Substitutions in a helical minibinder against a bacterial DUF2271 protein

The starting design is a small helical binder that sets its third and fourth helices against a loop-rich face of a bacterial DUF2271 domain-containing protein. All structures and binding outcomes here are computational predictions, not measurements.

Target: MGKVEISFPFARQAGVASNQFAVWIEDKEGTLVKTLFVTDFTAQGGYHSRKEALAAWVQRSNPAGAPAGDIDEVSGATPPSGNLTYTWDCADQNGNPVSGGEYRFFVEGTLFWESNVLYSGTIAVGETQESPVTATAEYSSEDEKNKDMIGPVEAVYLP

Starting binder: SPDLRALIPRVAALLRERKVEEAYEAAKAFYEKHPDNPEGKKIYQQAMILLEQEYFEGPAERQEGRDIVLAELARQ

Predicted structure:
Amino acid sequence: MGKVEISFPFARQAGVASNQFAVWIEDKEGTLVKTLFVTDFTAQGGYHSRKEALAAWVQRSNPAGAPAGDIDEVSGATPPSGNLTYTWDCADQNGNPVSGGEYRFFVEGTLFWESNVLYSGTIAVGETQESPVTATAEYSSEDEKNKDMIGPVEAVYLP
Amino acid sequence: SPDLRALIPRVAALLRERKVEEAYEAAKAFYEKHPDNPEGKKIYQQAMILLEQEYFEGPAERQEGRDIVLAELARQ
Repeated sequence: MGKVEISFPFARQAGVASNQFAVWIEDKEGTLVKTLFVTDFTAQGGYHSRKEALAAWVQRSNPAGAPAGDIDEVSGATPPSGNLTYTWDCADQNGNPVSGGEYRFFVEGTLFWESNVLYSGTIAVGETQESPVTATAEYSSEDEKNKDMIGPVEAVYLP
Repeated sequence: SPDLRALIPRVAALLRERKVEEAYEAAKAFYEKHPDNPEGKKIYQQAMILLEQEYFEGPAERQEGRDIVLAELARQ
């Protein structure tokens, strides 16, 4: 079974910053396949208090409706600054291998209150050769604060 | 605003005492009364993030956040 590695430099923003992010996979129709990581504030229901926190992940994953253990297994404290790598074993939330084909990967960060970044790209699963992809970024705001928290984001399929 | 001029030293005093929840509640009460005041909104947003840090960050991050907000309040 191949795997997808999603990697990016993460720079914890100093001072008054929440430093939240999530990493996940969708199929080509936009249906959640698997959350790989989400920081604890949002994972534990912080989106009830700060609706802008990881808004795309919350909308896509519906954490209030998720099975109780699924979010807990992939949530954690915000890591220290450094190059982070998250690995998808090409299985869905039930542990079943996905079919070969194209999938979308995402990294979302909450930069400051209403300002988010959403990295995304398309990765082909089931190839016999490595398939590297650089994600594109979409920002929700023109606010420049904390835009260096995440990125650039790279993904690679490893057969 | 006279209410904002009273809020600023109150939040600063609470943060120096590490009473982040009380600072948050004071900023929230001002924001609810004066939602169009941009300085009050900023203090409220900062206090909310400081409260989040109390639950999910370590001591160094918590202290750094408080110090930043204190410095900004002092620039009044």

The binder's third helix runs from the target's W113, past its R50 and the loop spanning A14 to S18, to a short target helix bearing D40, F41 and Q44. The fourth helix covers the target's G15 and V16. Each mutant is compared with the parent sequence, meaning the best design so far, and substitutions always refer to the binder.

The first mutant is E52F/E61Y. E52, in the third helix, lies against the target's S18 and F41, hydrogen-bonds to Q20 and forms a salt bridge with R50, while E61 in the fourth helix only grazes target R12. The mutant ranks worse. It cannot be placed on the target with confidence, so there are no new contacts to read. Losing the polar bonds of E52 is a plausible cause, but the two substitutions cannot be separated.

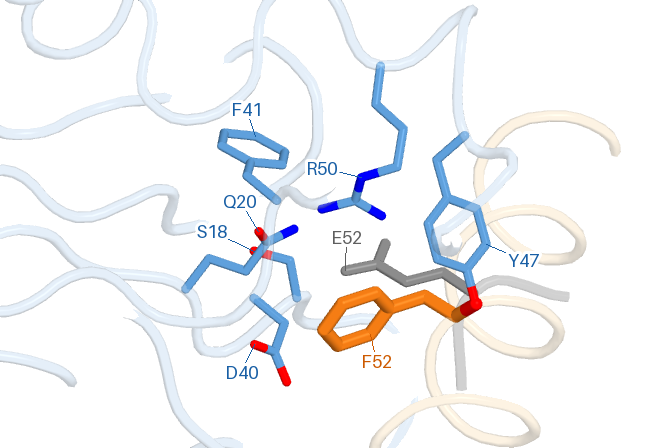
E52F near target S18, Q20, F41 and R50, with the old side chain gray, the new one orange and target residues blue. Each close-up shows one of several predicted models, with close polar atoms joined by dashes; the description keeps to bonds found in a majority of the models.

I68F/V69M changes neighbors in the fourth helix, where I68 rests on the target's G15 and V16 and V69 just reaches V16. Predicted affinity rises, and this becomes the parent sequence. F68 covers the same residues, and M69 remains marginal. A flat ring may fit well over the backbone that glycine leaves exposed, though neither substitution can be credited alone.

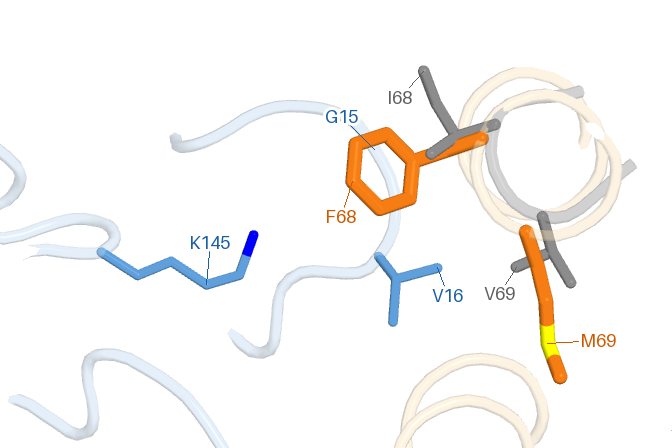
I68F/V69M with target G15, V16 and K145.

Q53M replaces a third-helix glutamine that hydrogen-bonds to the backbone of target G15. The mutant comes out ahead in the prediction and is carried forward. M53 lies against the target's V16, and binder I49 gains contact with target S18. Nonpolar packing on the valine may be worth more than a hydrogen bond that water could also supply.

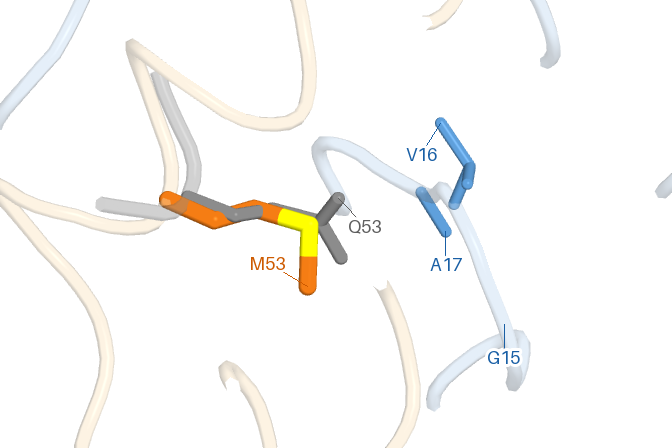
Q53M beside target G15, V16 and A17.

E64M alters a fourth-helix glutamate lying along the target's A14 and G15. Predicted affinity decreases. M64 leaves A14 and only brushes G15, a retreat that probably outweighs a new contact between binder Y44 and target W113. A more hydrophobic side chain need not pack more closely.

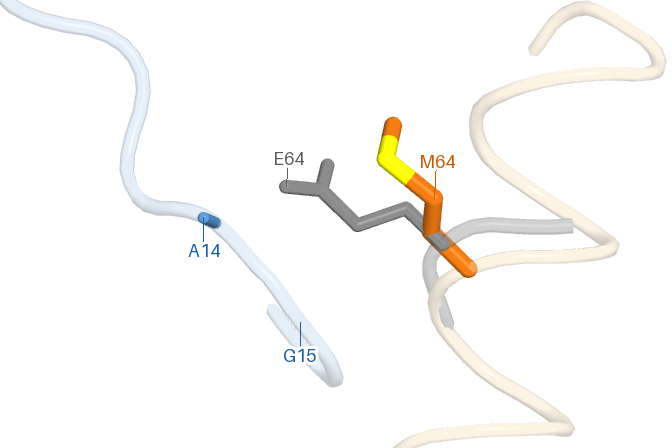
E64M beside target A14 and G15.

In I49Y, the residue replaced is a third-helix isoleucine nestled among the target's V16, A17, S18 and W113. This one comes out behind in the prediction. Y49 keeps those neighbors, reaches target R50 and F112, and hydrogen-bonds to R50 and the backbone of W113. The added contacts do not explain the loss, although crowding or the cost of burying a hydroxyl might.

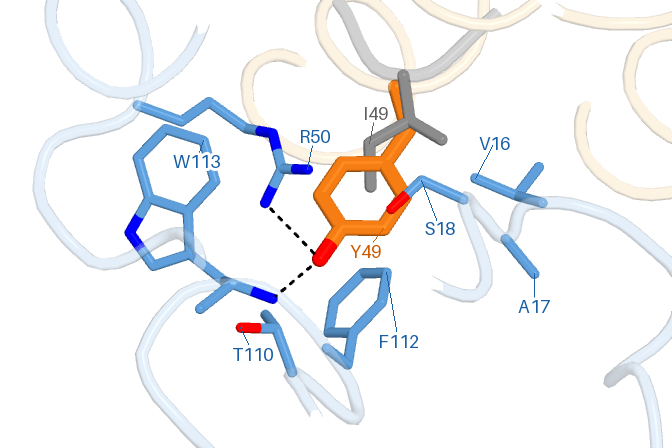
I49Y among target V16, A17, S18, R50, F112 and W113.

F56D changes the end of the third helix, where the phenylalanine leans on the target's D40, F41 and Q44. Predicted affinity increases sharply, making this the new parent sequence. D56 still touches F41, but now hydrogen-bonds to the backbone of target D40 and F41, while its own backbone bonds to that of target T78. Backbone NH groups at the start of a helix are good partners for a carboxylate, and this capping probably outweighs the nearby negative charge of D40.

The rest of the interface adjusts too. Binder Y44, M48 and Y55 gain contact with target W113, S49 and D40, respectively. M53 leaves target V16 and I49 leaves S18, while E52 trades its packing against S18 for a hydrogen bond.

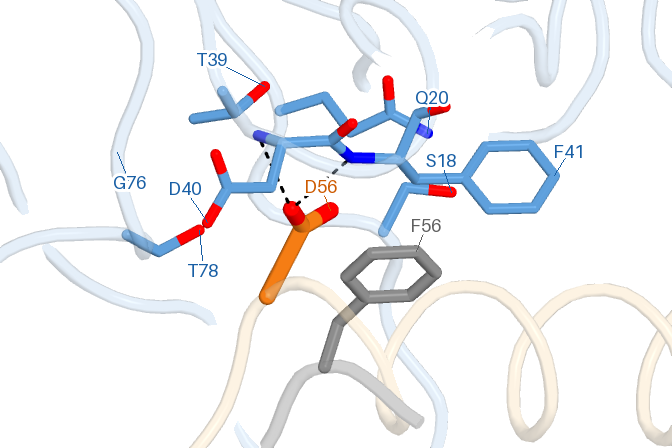
F56D with target T39, D40, F41, G76 and T78.

F68W enlarges the ring that covers the target's G15 and V16. Predicted affinity is essentially unchanged, so the parent keeps F68. Tryptophan touches the same residues, suggesting that this small patch has little more to offer a larger ring.

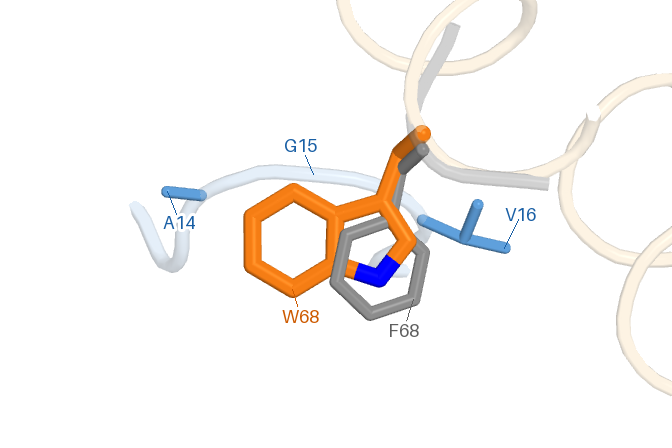
F68W over target A14, G15 and V16.

M48Q/E52D alters two third-helix residues. M48 lies against the target's S49, R50 and W113, and E52 bonds to S18, Q20 and R50 while touching F41. The mutant ranks far worse. Q48 loses S49, and D52 loses the S18 hydrogen bond but keeps its other partners. Binder D56 also no longer sits close to the charge of target D40. A shorter acid may strain the polar network, and glutamine may cover W113 less well, but their shares are unknown.

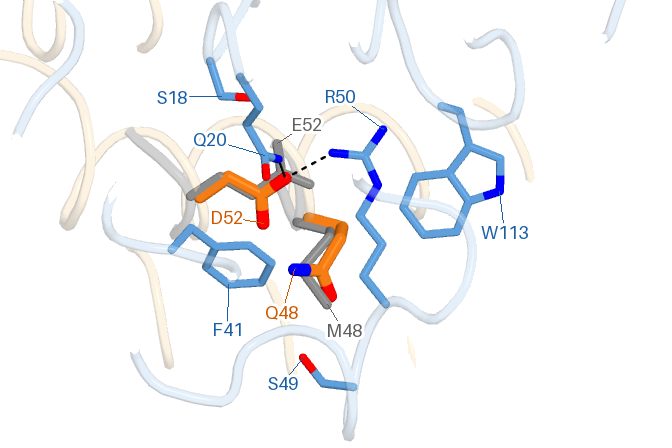
M48Q/E52D with target S18, Q20, F41, S49, R50 and W113.

Q45R/D56S pairs a change at Q45, which touches target W113 from the third helix, with one at the aspartate bonded to the backbone of target D40 and F41. Predicted affinity falls. R45 stays on W113 and adds a salt bridge to target E114. S56 keeps the backbone bonds to F41 and T78 but loses the one to D40, and binder Y55 leaves D40 as well. Weaker capping is a possible explanation, though this pair alone cannot establish it.

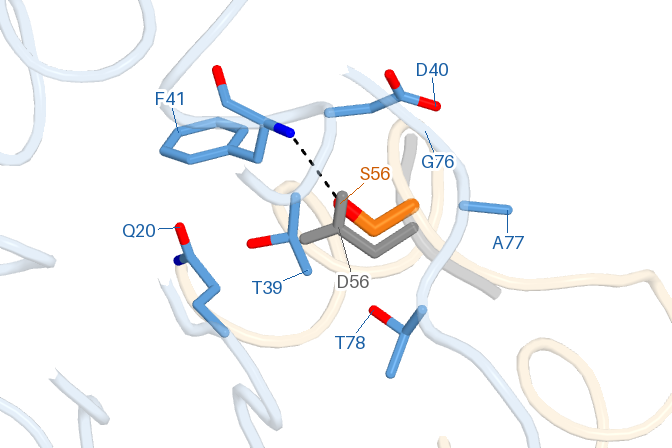
D56S near target T39, D40, F41 and T78.

E52M swaps the glutamate bonded to the target's S18, Q20 and R50 for an uncharged side chain of similar length. It comes out far behind in the prediction. M52 touches S18, Q20 and F41, but the hydrogen bonds and salt bridge are gone. Filling the space is apparently not enough, which fits the poorer ranking of both earlier mutants that changed E52.

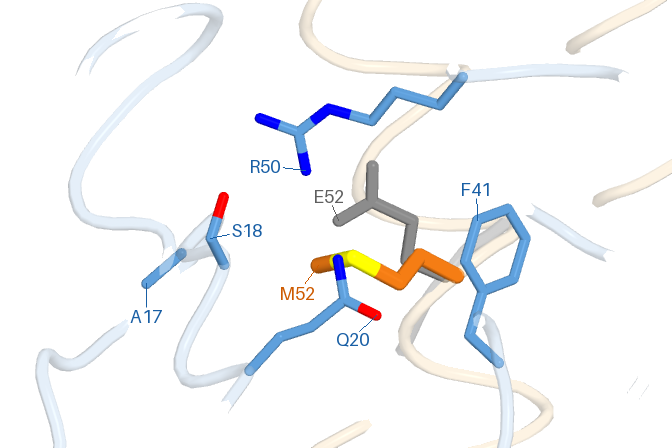
E52M among target S18, Q20, F41 and R50.

E57D shortens the acid in the loop between the third and fourth helices, which forms a salt bridge with target R12. The ranking hardly moves, and E57 stays. D57 makes the same bridge, presumably because a loop and a flexible arginine can absorb the difference in reach.

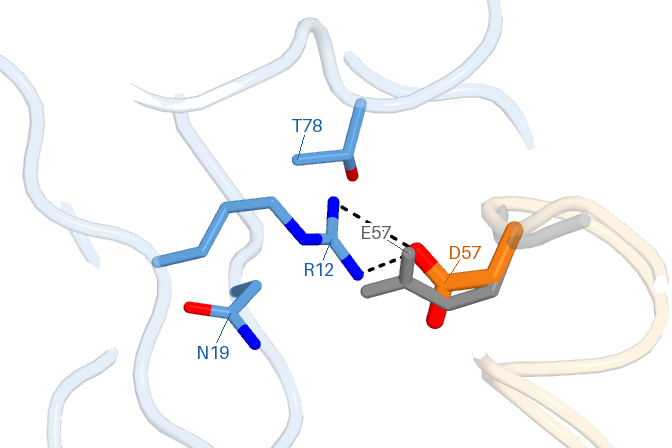
E57D with target R12, N19 and T78.

Q45L puts a leucine where glutamine meets the target's W113. The mutant ranks worse. L45 touches both F112 and W113 of the target, while binder M48 shifts from target S49 to F41. The extra nonpolar contact gives no clear account of the loss; this position may simply prefer a long side chain with a polar tip.

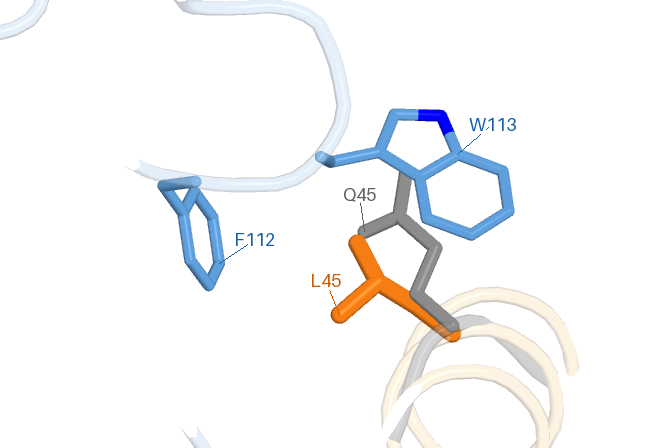
Q45L against target F112 and W113.

D56Y returns an aromatic ring to the position that bonds with the backbone of target D40, F41 and T78. Predicted affinity falls steeply. Y56 keeps only the contact with F41. Binder Y44 and M48 lose target W113 and S49, respectively, and E52 loses its bond to S18, although I49 picks up target F112 and L50 picks up V16. As with the original phenylalanine, a ring cannot cap the helix and probably obstructs a close fit.

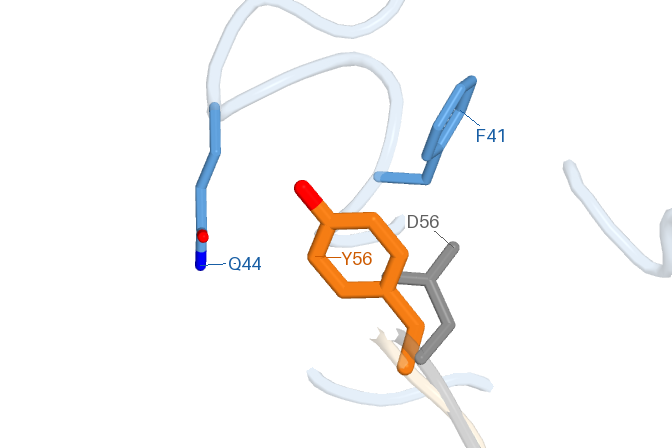
D56Y near target F41 and Q44, with the old binder laid onto the new pose.

Q45R now appears alone, replacing the glutamine beside target W113. It comes out level with the parent in the prediction and is not kept. R45 holds the W113 contact and again bridges to target E114, an ion pair that may gain little over solvation by water. This points to D56S as the likely source of the loss in Q45R/D56S.

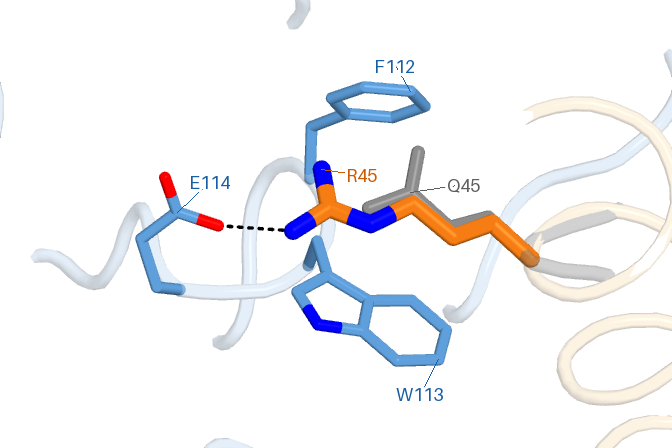
Q45R with target F112, W113 and E114.

E57V puts a small nonpolar residue in place of the loop glutamate paired with target R12. Predicted affinity decreases. V57 makes only glancing contact with the target's R12 and T78. Since aspartate is tolerated, the missing negative charge is the likely reason.

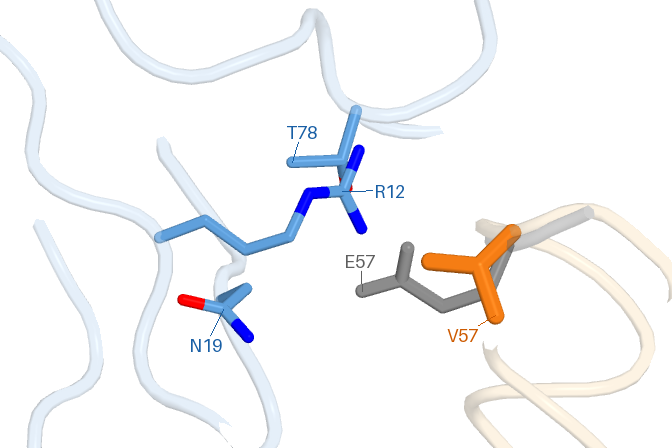
E57V near target R12, N19 and T78.

F68Y adds a hydroxyl to the ring over the target's G15 and V16. The mutant ranks about the same as the parent, which is retained. Y68 covers the same patch and the hydroxyl finds no partner on the target, so the three aromatic residues appear interchangeable here.

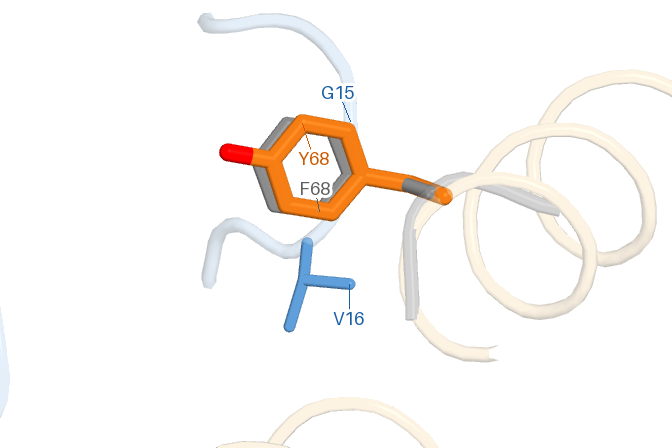
F68Y over target G15 and V16.

The best design overall is Q53M/F56D/I68F/V69M. It ranks far better than the starting design, and its predicted interface is confident.

Final binder: SPDLRALIPRVAALLRERKVEEAYEAAKAFYEKHPDNPEGKKIYQQAMILLEMEYDEGPAERQEGRDFMLAELARQ

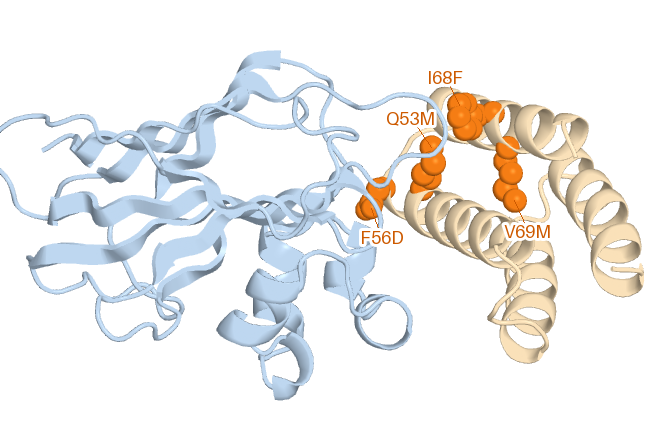
The final complex, with the target pale blue, the binder pale orange and side chains that differ from the start as orange spheres.

The predictions favor a binder built around two acids. Glutamate at binder position 52 reaches the target's S18, Q20 and R50, and aspartate at 56 caps the backbone at D40 and F41, apparently better than serine does. A further acid at 57, of either length, pairs with target R12.

Around this polar center, they favor modest packing: binder M48 against target R50 and W113, I49 against V16, A17 and W113, E64 along A14 and G15, and an aromatic residue at 68 over G15 and V16. Glutamine or arginine serves at 45. M53 and M69 are retained, though neither makes substantial contact in the final model and M69 was never tested alone. The changes to avoid are removing the charge at 52 or 57, a ring at 56, tyrosine at 49, leucine at 45 and methionine at 64. On this target, well-placed carboxylates are predicted to do more than added bulk.